Side-chain recognition of a bacterial CENP-V/GFA domain-containing protein by a minibinder

A tyrosine in a loop near the end of the target chain offers a partner both an aromatic ring to lean on and a hydroxyl group for hydrogen bonding. The target is a bacterial CENP-V/GFA domain-containing protein, and its partner here is a helical minibinder of 76 residues. All structures and effects on binding come from computation, not measurement.

Target sequence: MTKNTGGCFCGAVRYEVSAPLTAVTYCHCSKCRKWHGHVGAYAAVDRDGFRLTAEHGLKWHTVSPTVRRGFCVECGSSVLFDEAPSAKMSICAGTLESPTGIREKAHIYLGSKGDYYDITPGLVEYDTFPGK

Starting binder sequence: GEAKKLADQVEFALEWTMDRGMYKEEYVEGKLESLEELARLIAEDRSSDVEEYKRRYRELLEMYRELVRKYEEANS

Backbone model:
Amino acid sequence: MTKNTGGCFCGAVRYEVSAPLTAVTYCHCSKCRKWHGHVGAYAAVDRDGFRLTAEHGLKWHTVSPTVRRGFCVECGSSVLFDEAPSAKMSICAGTLESPTGIREKAHIYLGSKGDYYDITPGLVEYDTFPGK
Amino acid sequence: GEAKKLADQVEFALEWTMDRGMYKEEYVEGKLESLEELARLIAEDRSSDVEEYKRRYRELLEMYRELVRKYEEANS
């Protein structure tokens, strides 16, 4: 059963979500800021709960041997973040159709935060990454 | 305070790792280091909140033991 839908600005990349999404994590690292033009905002879902319903616009940019970013070649929207061997696909939260049913939870890589903005306190905060 | 922030961080990190199935040695080691620091903060705590943090610490230790078990399964 579909719980969420979403996609890029123009519709050339669309997806359905049929499993629970995680809460939103904000990534403040310089790679994310350069890629997105600000922080990255991500939710994640088990891979078998994620399905592309339109993919003719989808292109993958390889970041490293284990990481690729999915974006739309037609409109430029960043849609997906795919890291092996994660059991989850990460979705750029802004591409989800409202209502999403999820809320923000954490900031990661605050040690690399840009100087042009502040963050609201109250979320879980990391200077780097929750795995370490 | 410091104990609450660290406990929130450790809890999120444990959940994040287990949700994604990313069982690597550095993730196991990093979380142990954080739990050791939390134990130190609790041992120094003279506030009325100390018993709540001890209970929370025990819960986080159980989550950590689960992570270790999954790590060993994935790397056996």
């Amino acid at each position: 059963m579909t719980k969420n839908t979403g996609g890029c600005f123009c519709g050339a990349v669309r997806y359905e979500v049929s499993a629970p999404l995680t809460a939103v994590t904000y990534c403040h690292c310089s790679k994310c800021r350069k890629w997105h033009g600000h922080v990255g905002a991500y939710a994640a879902v088990d891979r078998d709960g994620f399905r592309l319903t339109a993919e003719h616009g989808l292109k993958w940019h390889t970041v490293s041997p284990t990481v690729r970013r999915g974006f739309c070649v037609e409109c430029g929207s960043s849609v997906l973040f795919d890291e092996a061997p994660s059991a989850k696909m990460s979705i750029c939260a802004g591409t989800l159709e409202s209502p999403t049913g999820i809320r923000e939870k954490a900031h990661i890589y605050l040690g690399s935060k840009g100087d042009y903005y502040d963050i609201t306190p109250g979320l879980v905060e990391y200077d780097t990454f929750p795995g370490k | 305070g410091e104990a609450k922030k660290l406990a929130d961080q450790v809890e999120f990190a444990l959940e994040w790792t287990m949700d994604r199935g990313m069982y690597k040695e550095e993730y196991v080691e990093g979380k142990l280091e954080s739990l050791e620091e939390l134990a130190r903060l609790i041992a120094e705590d003279r506030s009325s909140d100390v018993e709540e943090y001890k209970r929370r610490y025990r819960e986080l230790l159980e989550m950590y033991r689960e992570l270790v078990r999954k790590y060993e399964e994935a790397n056996s």

The tyrosine is target Tyr126. The binder's first helix lies against it and reaches to target Ser86, Ala87 and Lys88, while the second helix meets target Phe129 and Gly131. Each mutant is made from the running best binder, initially the starting design, and is compared with it.

1. The replacements p.Leu6Lys and p.Ser34Met alter one position in each helix, neither in steady contact with the target. The pair is predicted to be helpful and becomes the running best. Lys6 makes no lasting contact, Met34 grazes target Tyr126 and Gly131, and binder Glu26 and Tyr27 settle against target Lys132. Methionine's longer reach may extend the interface, although the two contributions cannot be separated.

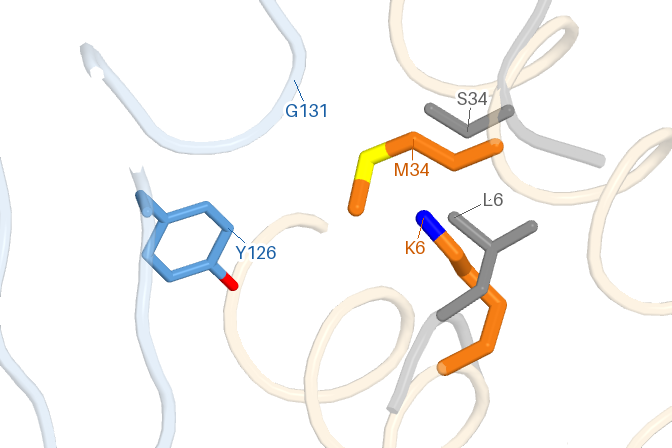
The p.Ser34Met and p.Leu6Lys mutant, with old side chains in gray, new ones in orange, and target Tyr126 and Gly131 in blue. Each close-up shows one of several predicted models, with close polar atoms joined by dashes; only those that persist from model to model count as bonds in the text.

2. Two leucines enter with p.Gln9Leu and p.Tyr27Leu. Gln9, in the first helix, rests on target Val124 and Tyr126, hydrogen-bonds to the backbone of Glu125, and bonds through its own backbone to Tyr126; binder Tyr27 touches target Lys132. The mutant is predicted to destabilize the complex severely. No reliable binding geometry emerges, so losing the glutamine amide and losing the aromatic ring both remain possible causes.

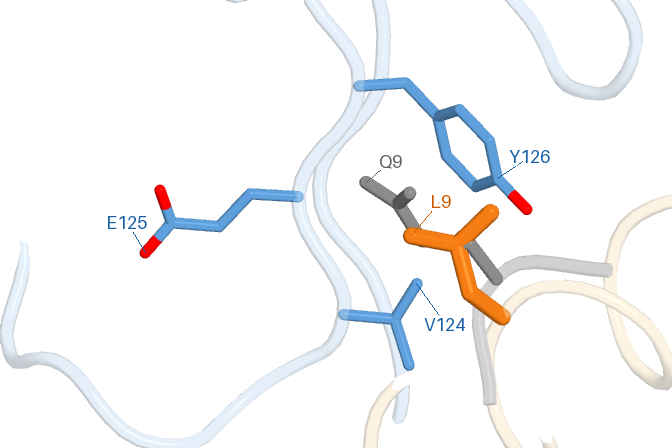
The p.Gln9Leu replacement beside target Val124, Glu125 and Tyr126.

3. In p.Gln9Lys with p.Arg20Gly, the same glutamine changes along with a first-helix arginine that lies against target Ser86 and Lys88 and shares a backbone hydrogen bond with Ala87. This combination is computed to be strongly unfavorable, and the binder cannot be placed with confidence. Glycine removes side-chain packing and may loosen the helix, but this mutant alone cannot apportion the loss.

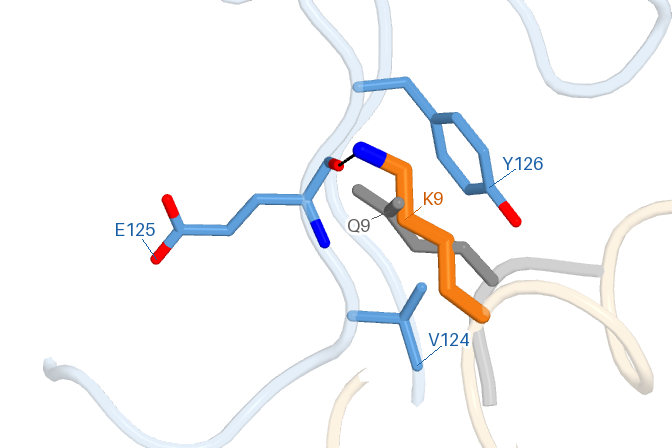
The p.Gln9Lys replacement with target Val124, Glu125 and Tyr126.

4. The single replacement p.Glu26Met changes a second-helix glutamate that leans on target Lys132. It is expected to reduce affinity. Methionine touches the same lysine but carries no charge, which suggests that a carboxylate is useful for as long as this position faces Lys132.

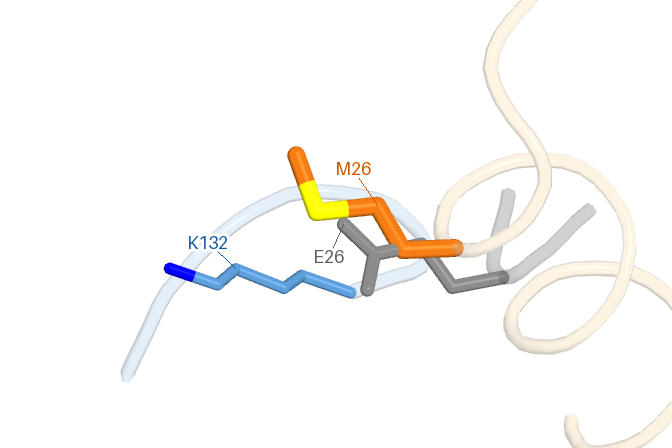
The p.Glu26Met replacement next to target Lys132.

5. With p.Gln9Phe and p.Tyr27Phe, phenylalanine replaces both the glutamine bonded to target Glu125 and the tyrosine resting on target Lys132. The result is predicted to be very harmful, with no dependable arrangement of the two chains. Position 27 loses only a hydroxyl, so the likelier cause, though not isolated, is a bulky ring at position 9 that cannot hydrogen-bond to the target backbone.

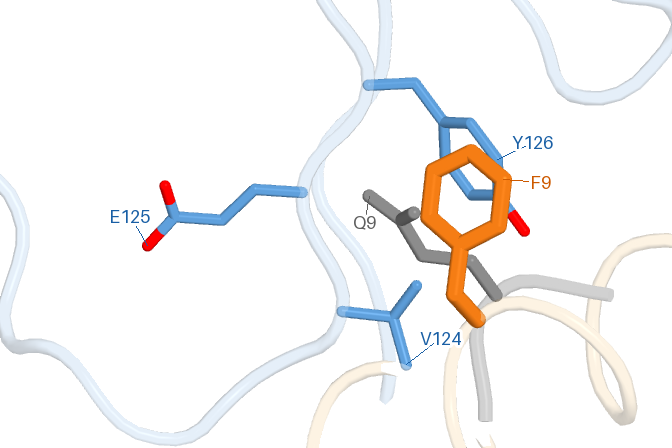
The p.Gln9Phe replacement alongside target Val124, Glu125 and Tyr126.

6. Two side chains shorten in p.Phe12Val and p.Glu26Asp. Phe12, in the first helix, sits among target Lys105, Ala106, Tyr126 and Pro130, while binder Glu26 meets target Lys132. Together they are expected to reduce affinity sharply. The modelled complex is too uncertain to yield contacts, but valine probably cannot span the surface that the ring covers; aspartate may add to the cost.

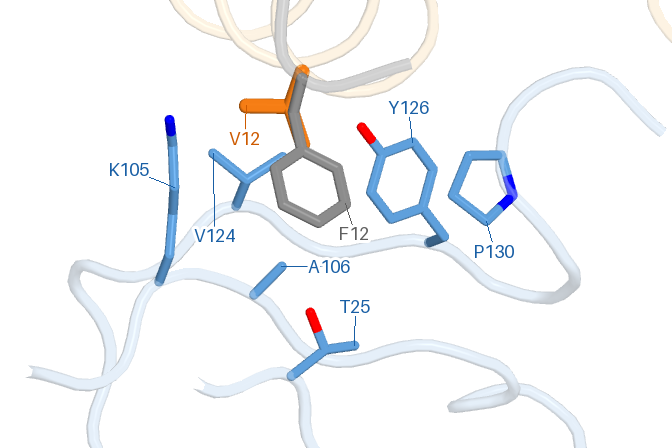
The p.Phe12Val replacement among target Lys105, Ala106, Tyr126 and Pro130.

7. The replacements p.Arg20Gly and p.Gly30Tyr remove the side chain beside target Ser86 and Lys88 and add a ring where the second helix just brushes target Gly131. The mutant is computed to be highly unfavorable and has no trustworthy placement. Both mutants containing Gly20 thus fare badly, which implicates the loss of arginine, although crowding by Tyr30 could also be responsible here.

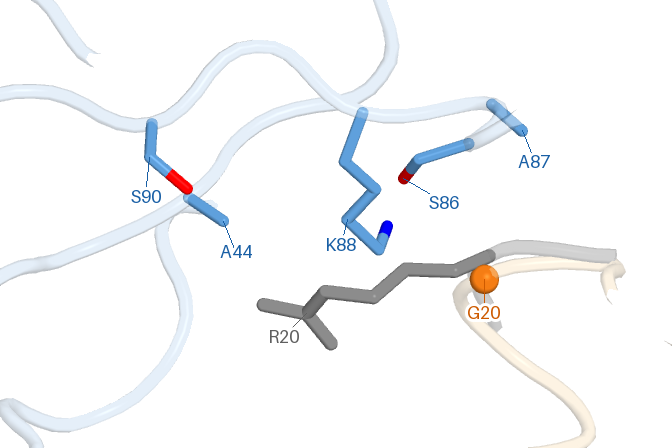
The p.Arg20Gly replacement near target Ser86, Ala87 and Lys88.

8. In p.Lys31Leu, a second-helix lysine lying against target Gly131 gives way to leucine. This is predicted to stabilize the complex greatly, and the mutant becomes the running best. Leu31 itself has no steady target contact. Instead, binder Ala13 gains packing and a backbone hydrogen bond with target Tyr126, binder Phe12 shifts from target Pro130 to Phe129, and binder Glu26 and Tyr27 leave target Lys132. Removing a long, positive side chain near that lysine may let the target loop seat more closely on the first helix.

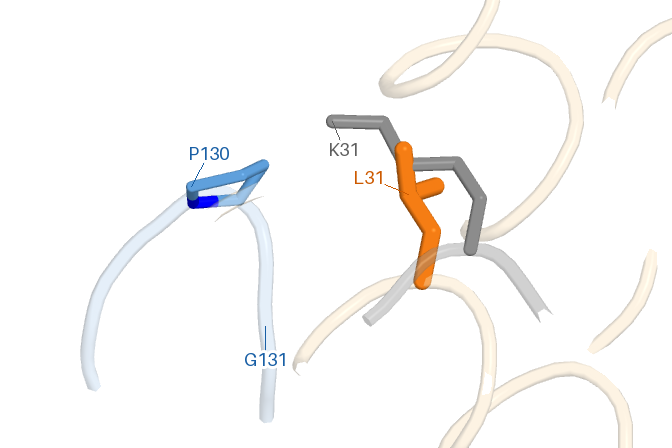
The p.Lys31Leu replacement with target Pro130 and Gly131.

9. The replacement p.Met22Tyr falls in the loop between the first two helices, where methionine nestles against target Glu83, Pro85 and Ser86. It is predicted to be very harmful. Tyr22 hydrogen-bonds to Glu83 and reaches target Phe129, but packing is lost between binder Ala13 and target Tyr126, and between binder Arg20 and target Lys88. The rigid ring may gain its local contacts by disturbing the wider fit.

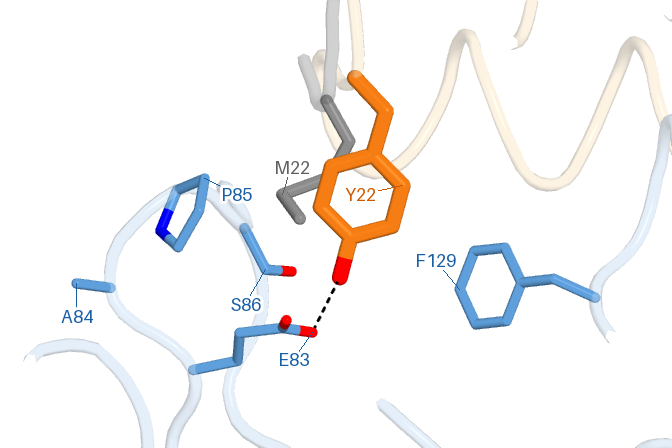
The p.Met22Tyr replacement beside target Glu83, Pro85, Ser86 and Phe129.

10. The next mutant combines p.Phe12Glu and p.Glu33Thr. Phe12 now touches target Lys105, Ala106, Val124, Tyr126 and Phe129, whereas Glu33, in the second helix, only skims target Lys132. The pair is predicted to destabilize the complex markedly. Glu12 forms a salt bridge with Lys105 but gives up the ring's other partners, and Thr33 has no steady contact. An ion pair seems a poor substitute for broad nonpolar packing.

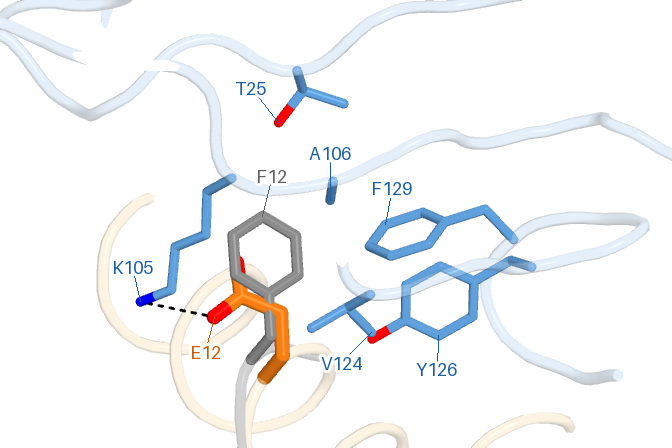
The p.Phe12Glu replacement among target Lys105, Ala106, Val124, Tyr126 and Phe129.

11. One hydroxyl is added and another removed in p.Ala13Ser and p.Tyr23Phe. Ala13 fits against target Tyr126 and Pro130; binder Tyr23, in the loop, has no regular partner on the target. These replacements are expected to reduce affinity greatly. Ser13 hydrogen-bonds to Tyr126, but both it and binder Met34 cease to pack there, while Phe23 stays out of contact. Position 13 may be too snug for a polar group, though an effect on the binder's loop cannot be excluded.

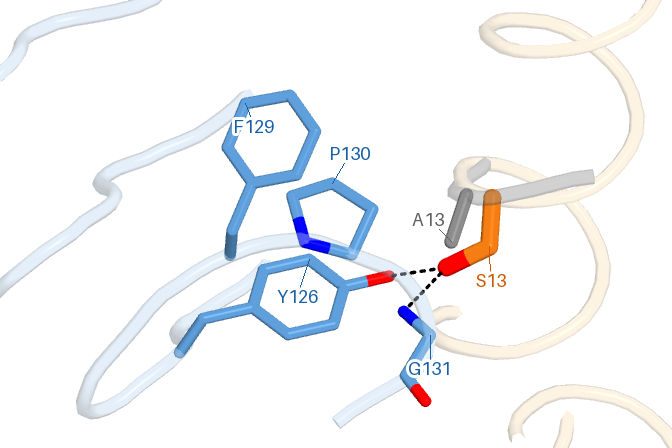
The p.Ala13Ser replacement with target Tyr126, Phe129, Pro130 and Gly131.

12. With p.Met34Arg, a charge enters where methionine lies on target Tyr126 and Gly131. The replacement is computed to be unfavorable. Arginine keeps the Tyr126 contact and hydrogen-bonds to the backbone of target Pro130 and Gly131. Those bonds perhaps fail to repay the cost of stripping water from a charged group.

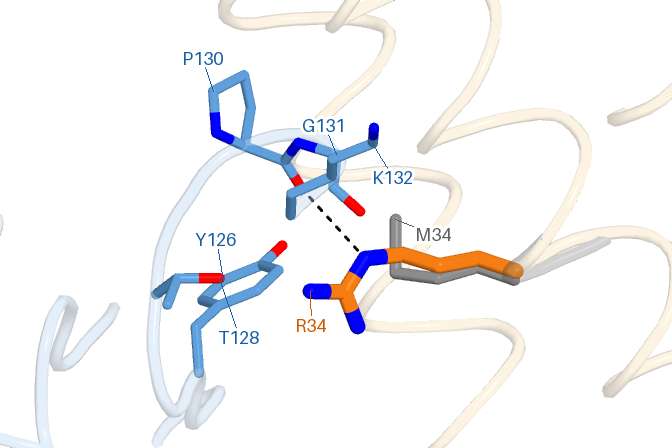
The p.Met34Arg replacement near target Tyr126, Pro130, Gly131 and Lys132.

13. The replacements p.Gln9Lys and p.Trp16Tyr change the glutamine bonded to target Glu125 and a first-helix tryptophan resting on target Phe129. The mutant is predicted to be harmful. Lys9 reproduces the glutamine's contacts, whereas Tyr16 moves to target Pro130 and the neighboring packing rearranges. Either the smaller ring or the added charge could be the cost. Since Lys9 permits a defined complex here, Gly20 looks the more disruptive part of mutant 3.

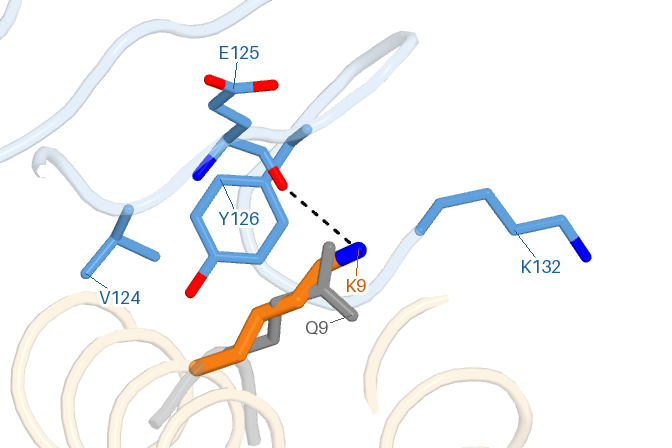
The p.Gln9Lys replacement with target Val124, Glu125, Tyr126 and Lys132.

14. Both p.Glu26Met and p.Leu31Ala affect second-helix residues that now lack steady target contacts. The pair is expected to enhance affinity and is carried forward as the running best. Met26 and binder Tyr27 close on target Phe129, binder Trp16 moves to target Pro130, and Ala31 lightly touches target Gly131. The contrast with mutant 4 may arise because Glu26 no longer has a lysine contact to lose, leaving methionine free to find an aromatic partner. The smaller residue at 31 may contribute as well.

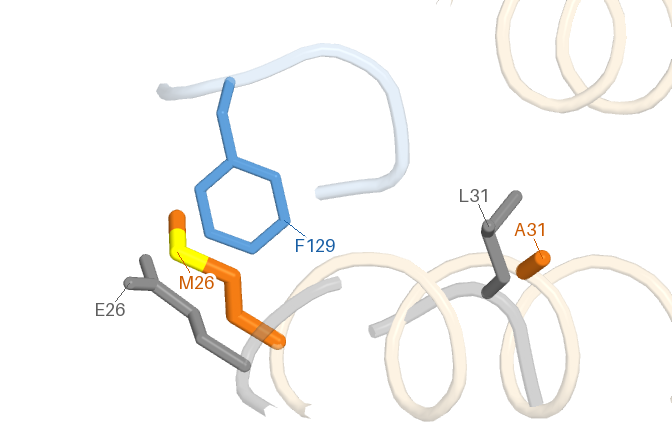
The p.Glu26Met and p.Leu31Ala replacements with target Phe129.

15. In p.Met34His, an imidazole ring replaces the methionine that rests on target Gly131. This is predicted to destabilize the complex severely. Histidine keeps that contact and adds a hydrogen bond to the Gly131 backbone, but binder Ala13 loses its packing on target Tyr126 and Pro130. As with arginine, a polar group appears to suit this spot less than flexible methionine, here perhaps by displacing the target loop.

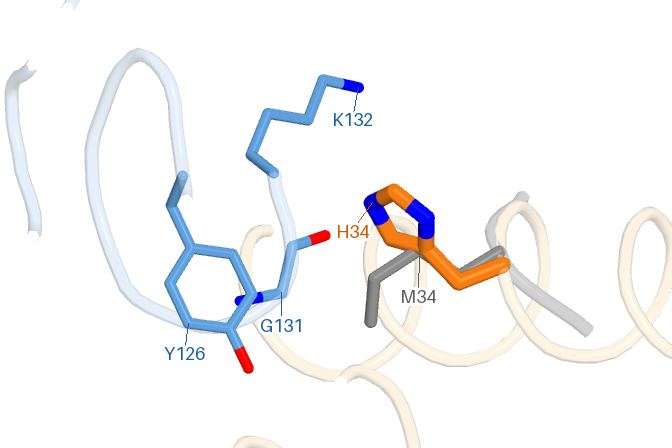
The p.Met34His replacement beside target Tyr126, Gly131 and Lys132.

16. The replacement p.Asp19Glu lengthens a first-helix acid that makes only glancing contact with target Ala87 and Lys88. It is predicted to be harmless but of no clear benefit, and the running best keeps aspartate. Glutamate reaches far enough to lie against Lys88, a contact that is probably too peripheral to matter much.

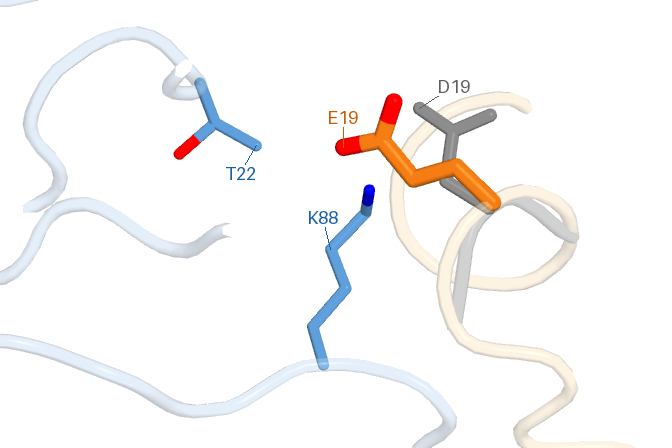
The p.Asp19Glu replacement with target Thr22 and Lys88.

17. The combination of p.Gln9Lys and p.Trp16Tyr returns in the newer running best, where Gln9 keeps its partners and Trp16 lies on target Pro130. It is again computed to be unfavorable. Lys9 preserves the hydrogen bonds, Tyr16 turns to target Phe129, and binder Ala13 no longer packs against target Tyr126. Tyrosine may fill this space less well than tryptophan, but its effect remains entangled with that of lysine.

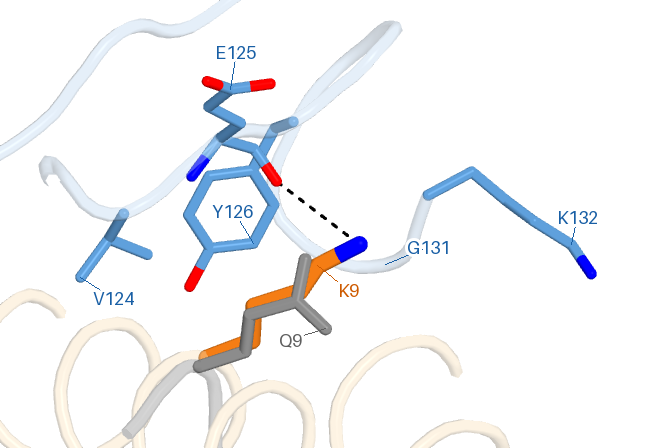
The p.Gln9Lys replacement near target Val124, Glu125, Tyr126 and Gly131.

18. Two small residues grow in p.Ala13Leu and p.Gly30Tyr. Ala13 adjoins target Tyr126 and Pro130, and binder Gly30 scarcely reaches target Gly131. The mutant is predicted to be very harmful. Leu13 touches target Phe129 and Pro130 but loses Tyr126, including the backbone hydrogen bond. Tyr30 takes up contact with Tyr126 and Pro130, while binder Met26 and Tyr27 part from Phe129. The added bulk probably occupies room that the target loop needs.

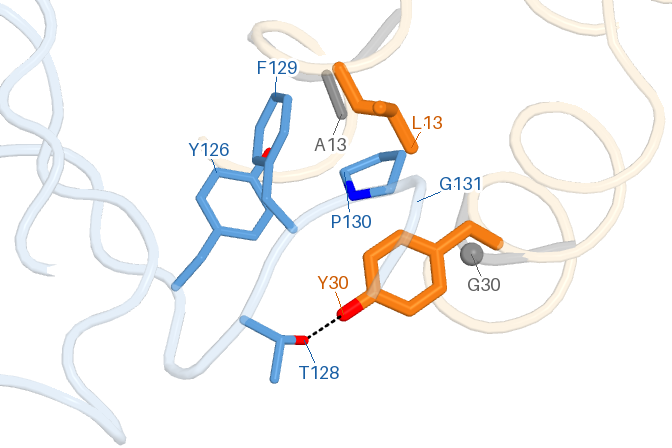
The p.Ala13Leu and p.Gly30Tyr replacements among target Tyr126, Phe129, Pro130 and Gly131.

The best design overall is mutant 14, which is predicted to bind far better than the start and has a confidently modelled interface. It carries p.Leu6Lys, p.Glu26Met, p.Lys31Ala (by way of leucine) and p.Ser34Met.

Final binder sequence: GEAKKKADQVEFALEWTMDRGMYKEMYVEGALEMLEELARLIAEDRSSDVEEYKRRYRELLEMYRELVRKYEEANS

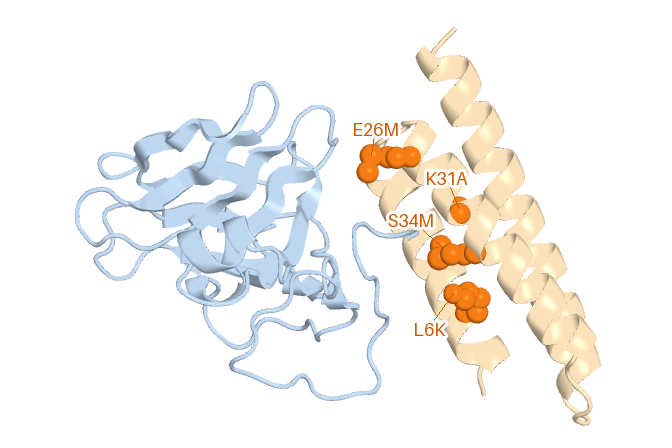
The final complex, with the target in pale blue, the binder in pale orange, and side chains that differ from the start as orange spheres.

The predictions favor a binder that cradles the target loop from Val124 to Lys132. On the first helix, this means glutamine at 9 to hydrogen-bond with the backbone of target Glu125, phenylalanine at 12 to bridge from target Lys105 to Tyr126, a small nonpolar alanine at 13, and tryptophan at 16 beside target Pro130. Binder Arg20 and a flexible Met22 hold the neighboring patch from target Glu83 to Lys88. Except for Met22, these preferences are inferred from paired replacements.

On the second helix, the predictions favor Met26 and Tyr27 against target Phe129, an uncharged residue at 31, and methionine at 34, with binder Glu33 forming a salt bridge to target Lys132. They argue against lysine at 31 and, less directly, against glycine at 20 or bulk at 13 and 30. They also disfavor trading close nonpolar packing for new polar bonds: the mutants that make such bonds from positions 12, 13, 22 or 34 are all expected to bind less well.